The target is an HMA domain-containing protein from Cytophagales. Its site is a face of β-strands bordered by loops, and the starting design is a helical minibinder of 81 residues that lays its first two helices across that face.

Target sequence: MHIGTHALDILVFKTSVHSPSDVVRLEDLLETDDRILRWNVDLEDVDKVLRIVSNTLTAPDVIRLLGAKGFTCEELPD

Starting design: SAFLSEEERNALINEYILRMVDIFDAAEAEVERMKGGRVRKPRELYSLDRKHGRRLRAGEDPEAVLAAFKREVEAVLAQPQ

This is the structural model for those sequences.
Amino acid sequence: MHIGTHALDILVFKTSVHSPSDVVRLEDLLETDDRILRWNVDLEDVDKVLRIVSNTLTAPDVIRLLGAKGFTCEELPD
Amino acid sequence: SAFLSEEERNALINEYILRMVDIFDAAEAEVERMKGGRVRKPRELYSLDRKHGRRLRAGEDPEAVLAAFKREVEAVLAQPQ
Repeated sequence: MHIGTHALDILVFKTSVHSPSDVVRLEDLLETDDRILRWNVDLEDVDKVLRIVSNTLTAPDVIRLLGAKGFTCEELPD
Repeated sequence: SAFLSEEERNALINEYILRMVDIFDAAEAEVERMKGGRVRKPRELYSLDRKHGRRLRAGEDPEAVLAAFKREVEAVLAQPQ
């Protein structure tokens, strides 16, 4: 992982993750991306809130990453 | 020099972001412990995370930001759910 000259950011999204197979697919996606320093998903929240810590990914990047795997993803309202 | 380079500034921000991550993770574990299992995390925790991350990146005093984050997280955990 490169945490060189870029500042870390904390990104938070609502997602369409809902089934156990969705969770497995999400874990496979996020665990294999070395741009993601830390991630959590709150499956007990109706919006399946995804939290990502990264210095190289932006919110649009994450939305595209999840979208390519068939998940809807949008920034959680702040 | 008397000021931080961009690289030094980012490294400082990153140190404190990672300490915030530790506080957040501990808060999640505490919520699960208090409720005896998996439960929804208070939405306010995500708001605090983003608020204080913004304060760090804006160049506010990182010790003050971290102390405020910790206090505000503890206050959220003390509320009835």

The target's strands present the hydrophobic Ile10, Val12, Val49 and Val53 alongside Arg38 and Arg51. Around them lie an N-terminal loop from Thr5 to Leu8, an acidic loop bearing Glu44, Asp45 and Asp47, and a tail ending in Asp78. All structures and binding outcomes here are computed predictions, not measurements. Each design adds mutations to the best binder so far, called the template, and is compared with it.

The first design, L18N+F24V, is expected to be a weaker binder. In helix 1, Leu18 packs against the target's Leu8 and Leu37, while Phe24 rests on its Arg51. Asn18 trades that packing for hydrogen bonds to the target's Arg38, and the shorter Val24 hardly reaches Arg51. The new polar contacts apparently do not repay the lost packing.

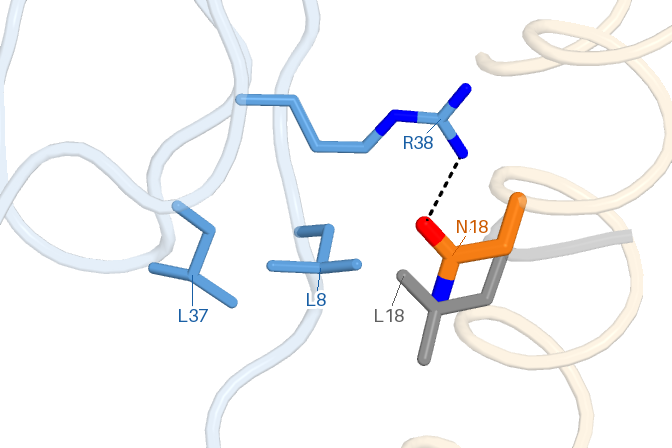
L18N beside the target's Leu8, Leu37 and Arg38, with the old side chain in gray, the new one in orange and target residues in blue. Throughout, dashed lines are the polar contacts of just the one model drawn; the discussion ignores those that don't recur across predictions.

With E28Q+R50E, predicted affinity is much lower. Position 28 contributes little contact either way, but Arg50 in helix 2 packs on the target's Val12, hydrogen bonds to the backbone of Leu76 and Pro77, and forms a salt bridge with Asp78. Glu50 gives up these interactions and probably repels the acidic tail, which also loses its salt bridge to the binder's Arg54.

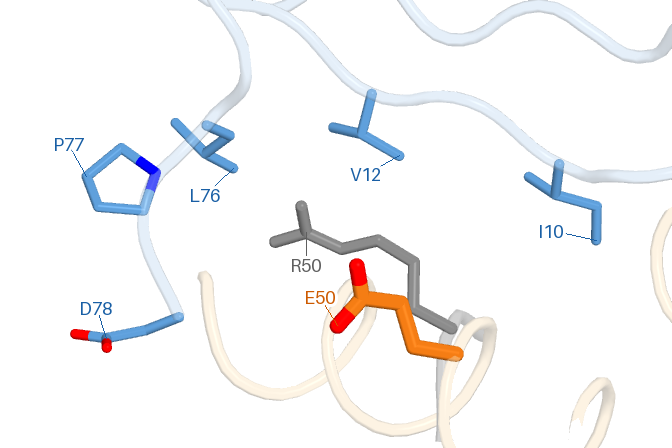
R50E with the target's Val12, Leu76, Pro77 and Asp78.

E7K+I17A makes a far poorer predicted binder. Both helix 1 positions keep their partners, Lys7 touching the target's Thr5 and Ala17 its Leu8, so the contacts do not explain the drop. Alanine may simply bury less surface than isoleucine.

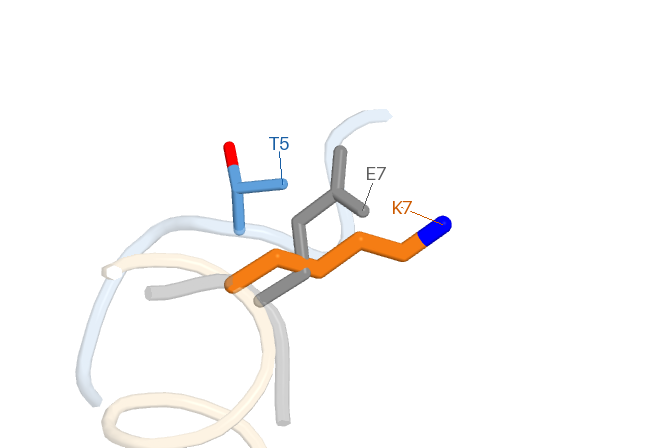
E7K next to the target's Thr5.

D25P+R57H is predicted to destabilize the complex severely. Pro25 loses the salt bridge from Asp25 to the target's Arg38, and a proline is likely to distort helix 1. In helix 2, His57 reaches the target's Ala7 and the Leu8 backbone but gives up the salt bridge that Arg57 makes with Asp9.

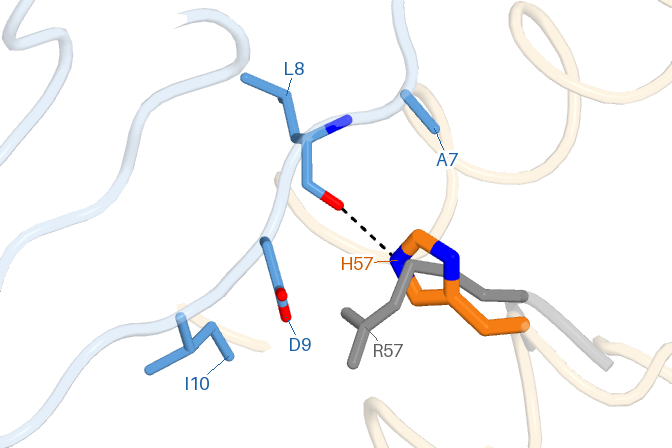
R57H with the target's Ala7, Leu8, Asp9 and Ile10.

Predicted affinity for E7Y+D25R+R38K+R50G is far lower. Tyr7 spreads over the target's N-terminal loop and Lys38 meets its Glu44. However, Arg25 puts a positive charge where aspartate paired with the target's Arg38, and Gly50 has no side chain to hold the tail. These losses plausibly outweigh the added packing.

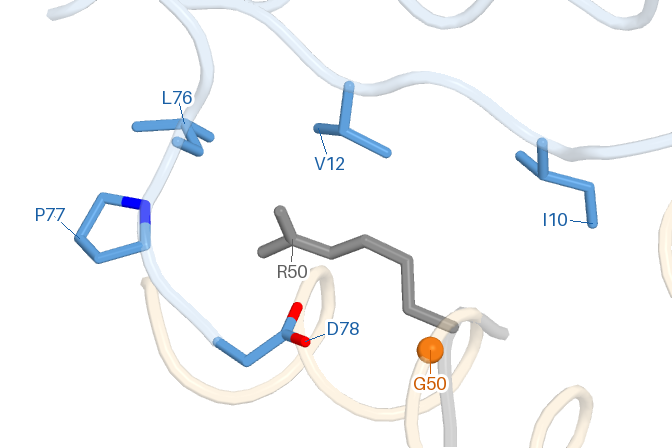
R50G with the target's Val12, Leu76, Pro77 and Asp78.

E7D+E32K+Y46F+L66Y is expected to bind much more weakly. Asp7 hydrogen bonds to the target's Thr5 backbone, and Phe46 keeps the tyrosine's packing on Val12, Val49 and Arg51. Positions 32 and 66 lie off the interface. Some packing slips elsewhere, including that of the binder's Arg40 on the acidic loop, but the contacts offer no clear cause.

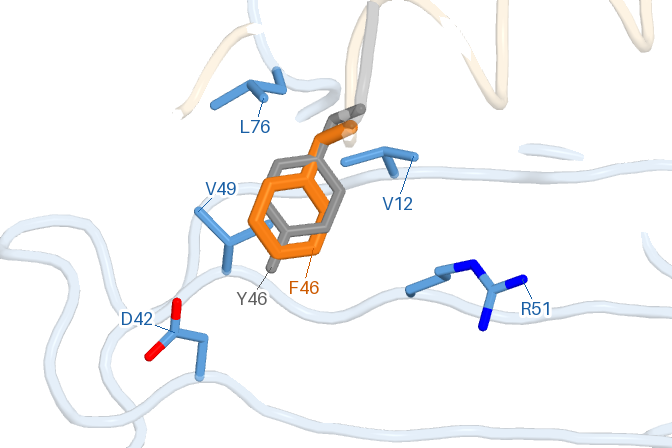
Y46F among the target's Val12, Val49 and Arg51.

V21Q+E28Y is expected to be a stronger binder and becomes the template. Val21 in helix 1 packs on the target's Arg38 and Val53. The longer Gln21 keeps Val53, reaches Ile10 and hydrogen bonds to Arg51, which may suit this partly hydrophobic, partly charged patch. Tyr28 has no lasting target contact, and the binder's Asp22 takes over from Asp25 in pairing with the target's Arg38. Either mutation could be responsible for the gain.

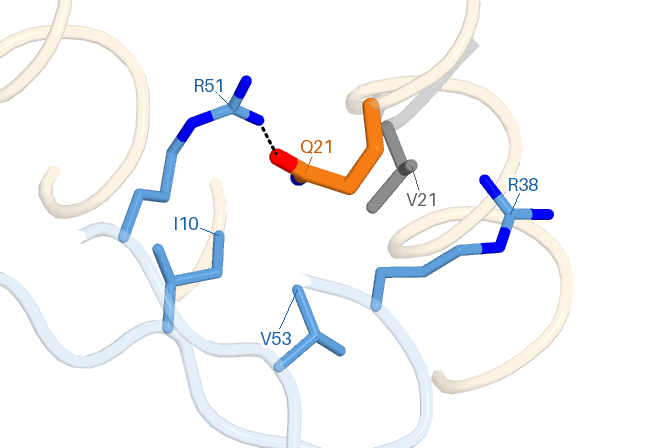
V21Q with the target's Ile10, Arg38, Arg51 and Val53.

On this template, F24N+R40H+Y46D+R50F is a far poorer predicted binder. Asn24 leaves the target's Arg51, His40 leaves the acidic loop, and Asp46 abandons the hydrophobic patch under Tyr46. Phe50 settles near the target's Val49 and Arg51 instead of holding the tail, suggesting that helix 2 has lost its anchors and moved.

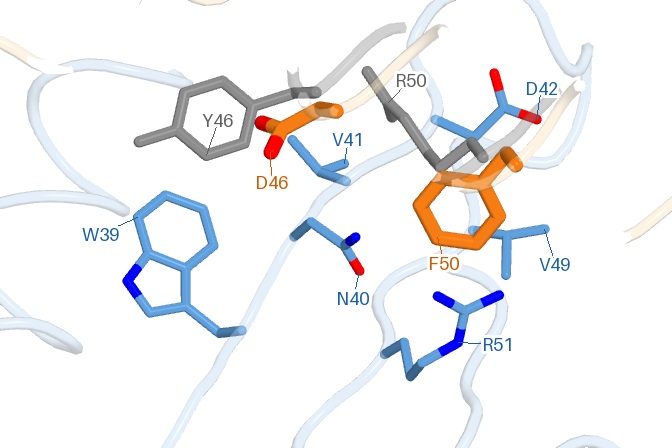
R50F and Y46D near the target's Asn40, Asp42, Val49 and Arg51, with the old binder laid onto the new pose.

M20L+Q21V+S47L+D49E leaves predicted affinity about unchanged, so the template stays. Leu20, like methionine, only grazes the target's Ile10, and Val21 loses the hydrogen bond to its Arg51. In helix 2, Leu47 adds packing on the target's Leu76 and Asp78, while Glu49 preserves the aspartate's salt bridge to Arg51. Gains and losses may cancel.

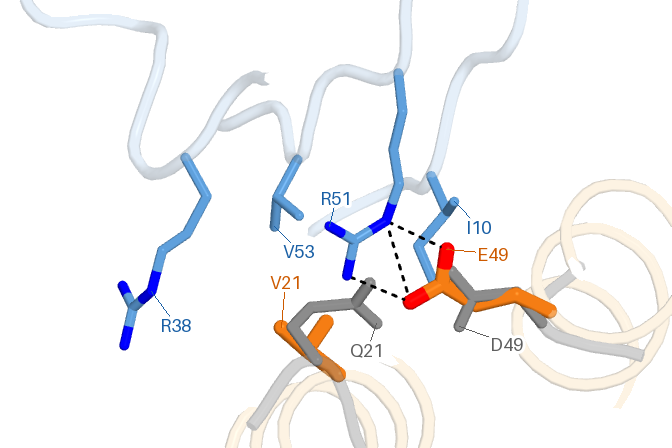
Q21V and D49E with the target's Ile10, Arg38, Arg51 and Val53.

For Y46F+D49E, predicted affinity is lower. Both mutations are conservative: the ring still covers the target's Val12, Val49, Arg51 and Leu76, and the acid still pairs with Arg51. The losses appear elsewhere, as the binder's Gln21 leaves the target's Val53 and its Arg40 leaves the acidic loop, perhaps through a small change in fit.

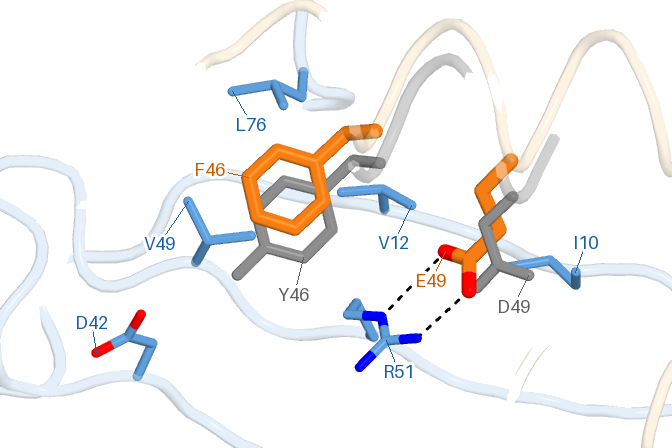
Y46F and D49E with the target's Ile10, Val12, Val49, Arg51 and Leu76.

F24Y+R38K+K41S+R43H is predicted to destabilize the complex greatly. Tyr24 still rests on the target's Arg51, but Lys38 loses touch with its Glu44. Ser41 and His43 both hydrogen bond to the target's Asp45, replacing the bonds of Lys41 to Asn40 and Asp42 and the salt bridges of Arg43 to Asp45 and Asp47. Largely neutral side chains are probably a poor match for so acidic a loop.

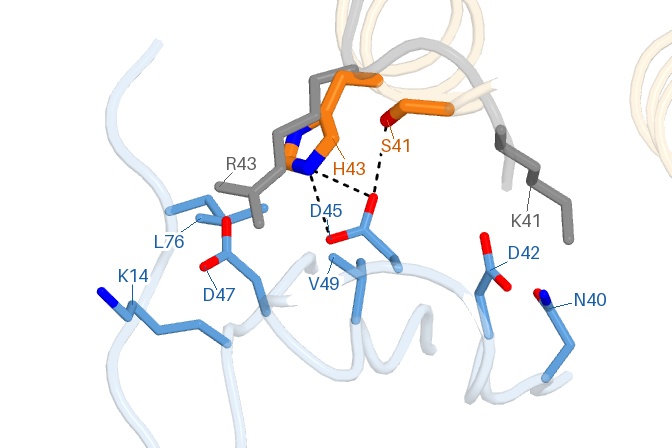
R43H and K41S with the target's Asn40, Asp42, Asp45 and Asp47.

A weaker binder is expected from Q21V+K41M. Val21 packs on the target's Arg38 and Val53 but cannot hydrogen bond to Arg51. Met41 keeps its backbone bond to the target's Asp42 while losing the lysine's bond to Asn40. Here no new packing at position 47 is present to offset the polar losses, which may explain the decline.

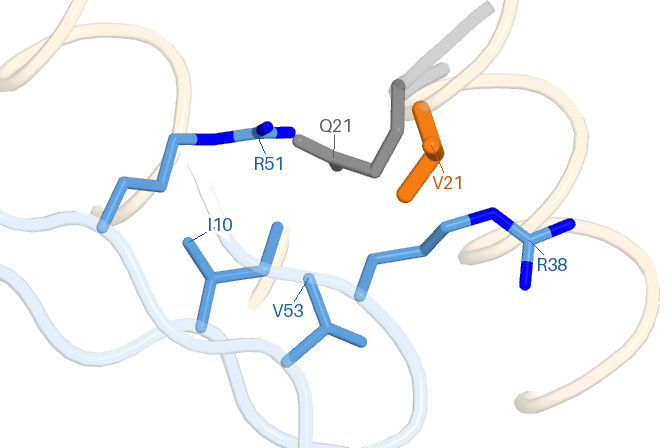
Q21V with the target's Ile10, Arg38, Arg51 and Val53.

E7K+N10D+D22E+R38F is a poorer predicted binder. Lys7 and Phe38 make no stable target contact, and Glu22 fails to keep the salt bridge to the target's Arg38. Asp10 loses the hydrogen bond from Asn10 to the target's Thr5 backbone, plausibly because a carboxylate cannot donate one as an amide can.

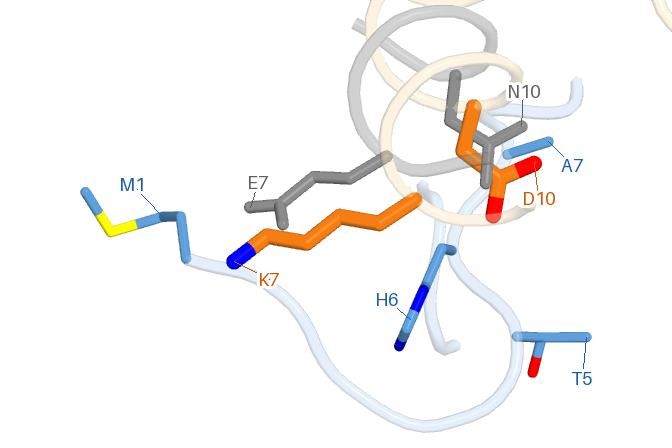
N10D and E7K beside the target's Thr5, His6 and Ala7.

Predicted affinity falls sharply with Q21I+R40Y+K41I+Y46I. Ile21 and Ile41 find packing but lose side-chain hydrogen bonds to the target's Arg51 and Asn40, respectively. Tyr40 touches the target's Glu44 but not Asp45, and Ile46 no longer reaches Val49 or Leu76. A branched side chain seems to cover this patch less well than a ring.

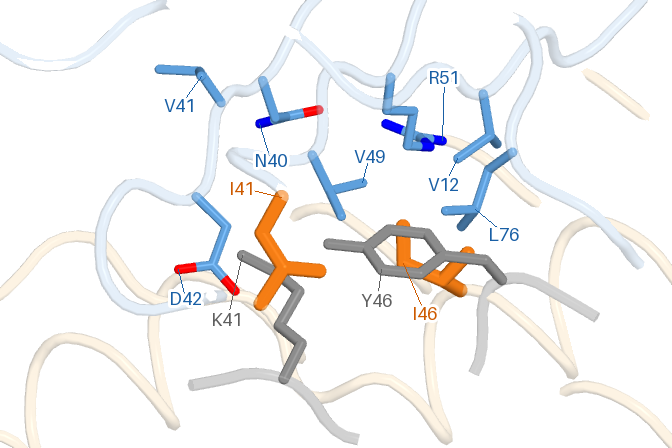
Y46I and K41I with the target's Val12, Asn40, Asp42, Val49, Arg51 and Leu76.

L18F+R57S is predicted to destabilize the complex. Phe18 loses the leucine's contact with the target's Leu8, and Ser57 exchanges the salt bridge with Asp9 for contacts with Ala7 and the Leu8 backbone. The binder also shifts, and its Asn10 loses its hold on the target's Thr5, His6 and Ala7, a likely part of the cost.

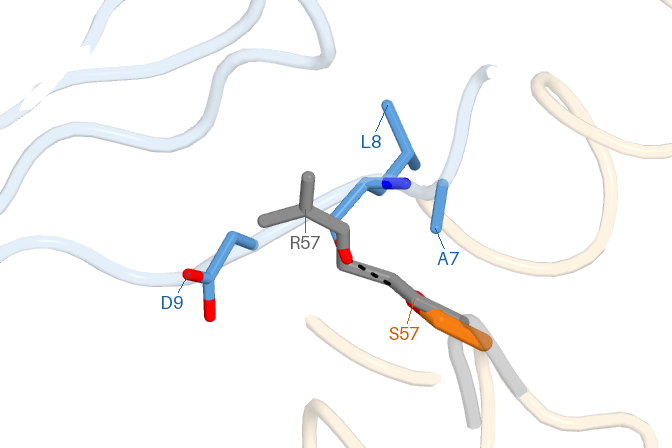
R57S with the target's Ala7, Leu8 and Asp9, with the old binder laid onto the new pose.

With E7A+D49E+K51R+F69Y, the binder is expected to be weaker. Ala7 is as peripheral as the glutamate, Glu49 keeps the contacts with the target's Ile10 and Arg51, and the binder's positions 51 and 69 stay clear of the target. The binder's Gln21 and Arg40 lose some packing, but the mutated positions reveal no obvious reason.

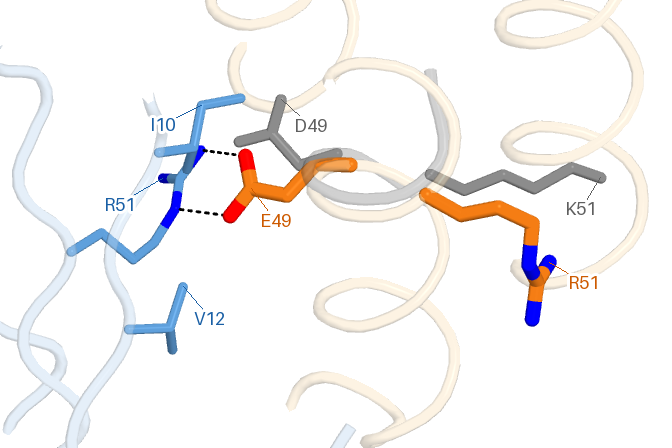
D49E and K51R near the target's Ile10, Val12 and Arg51.

Q21V+P42A+Y46F+D49E is predicted to stabilize the complex and becomes the template, retaining Tyr28. Val21 packs on the target's Arg38 and Val53, Phe46 on Val49 and Arg51, and Glu49 pairs with Arg51. Ala42 only brushes the target's Asp42. Elsewhere, the binder's Met20 gains the target's Ile10, Val39 gains Glu44, and Asp25 recovers its salt bridge to Arg38.

Y46F+D49E alone lowers predicted affinity, so the benefit depends on adding Q21V, P42A or both. Replacing proline may let helix 2 seat differently, though P42A is never tested by itself.

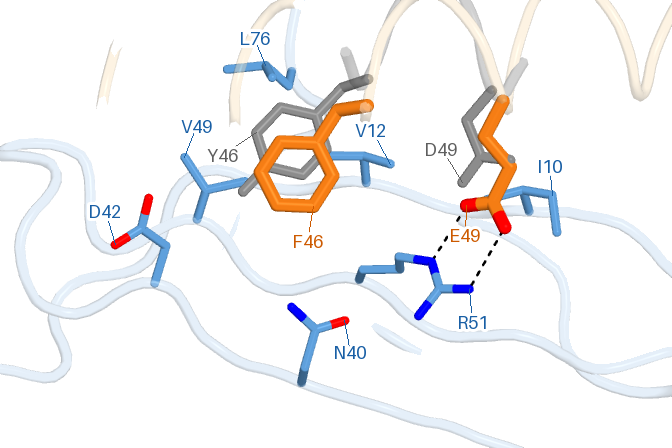
Y46F and D49E with the target's Ile10, Val12, Val49 and Arg51.

E7D+D25N+V39L+R57N has lower predicted affinity than this template. Asp7 gains a hydrogen bond to the target's Thr5 backbone, but Asn25 replaces salt bridges to its Arg38 and Arg51 with a hydrogen bond to Arg51. Leu39 loses the target's Glu44, and Asn57 keeps the Leu8 backbone while releasing Ala7 and Asp9. Lost charge pairing and reach are plausible causes.

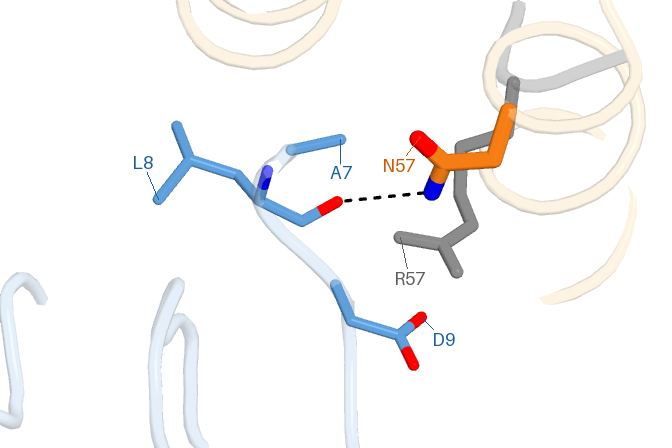
R57N with the target's Ala7, Leu8 and Asp9.

The best design overall is therefore the template carrying E28Y+P42A+Y46F+D49E, with position 21 back at its original valine. It is expected to be a much stronger binder than the starting design, and its interface is modelled with confidence.

Final design: SAFLSEEERNALINEYILRMVDIFDAAYAEVERMKGGRVRKARELFSLERKHGRRLRAGEDPEAVLAAFKREVEAVLAQPQ

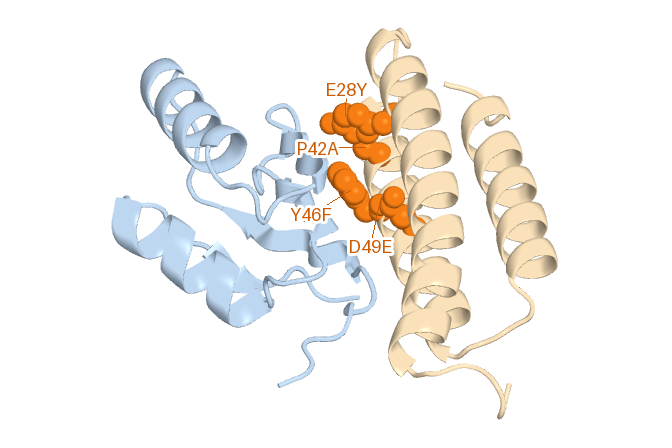
The final complex, with the target in pale blue, the binder in pale orange and the side chains that differ from the start as orange spheres.

Since mutations always come in groups, the lessons for single positions are inferences. Along helix 1, the predictions favor amides at Asn10 and Asn14 that hydrogen bond to the backbone of the target's N-terminal loop, with aliphatic Ile17 and Leu18 against its Leu8. Position 21 takes valine or glutamine over the target's Val53, depending on the rest of the sequence. Phe24 lies on the target's Arg51, and acidic Asp22 and Asp25 meet its exposed arginines.

Along helix 2, the predictions favor an aromatic ring at 46 over the target's Val49 and Arg51, an acid at 49 paired with that arginine, and long basic side chains facing the acidic rim. The binder's Arg43 serves the target's Asp45 and Asp47, Arg50 and Arg54 hold the tail at Asp78, and Arg57 reaches Ala7, Leu8 and Asp9. Tyr28 and Ala42 accompany the predicted gains despite making little direct contact.

The predictions weigh against replacing Arg43, Arg50 or Arg57, removing the negative charge at 25, shrinking the side chains at 17 and 24, or giving up the ring at 46. Even conservative mutations need judging in combination, because the same pair can appear in both a weaker and a stronger predicted binder.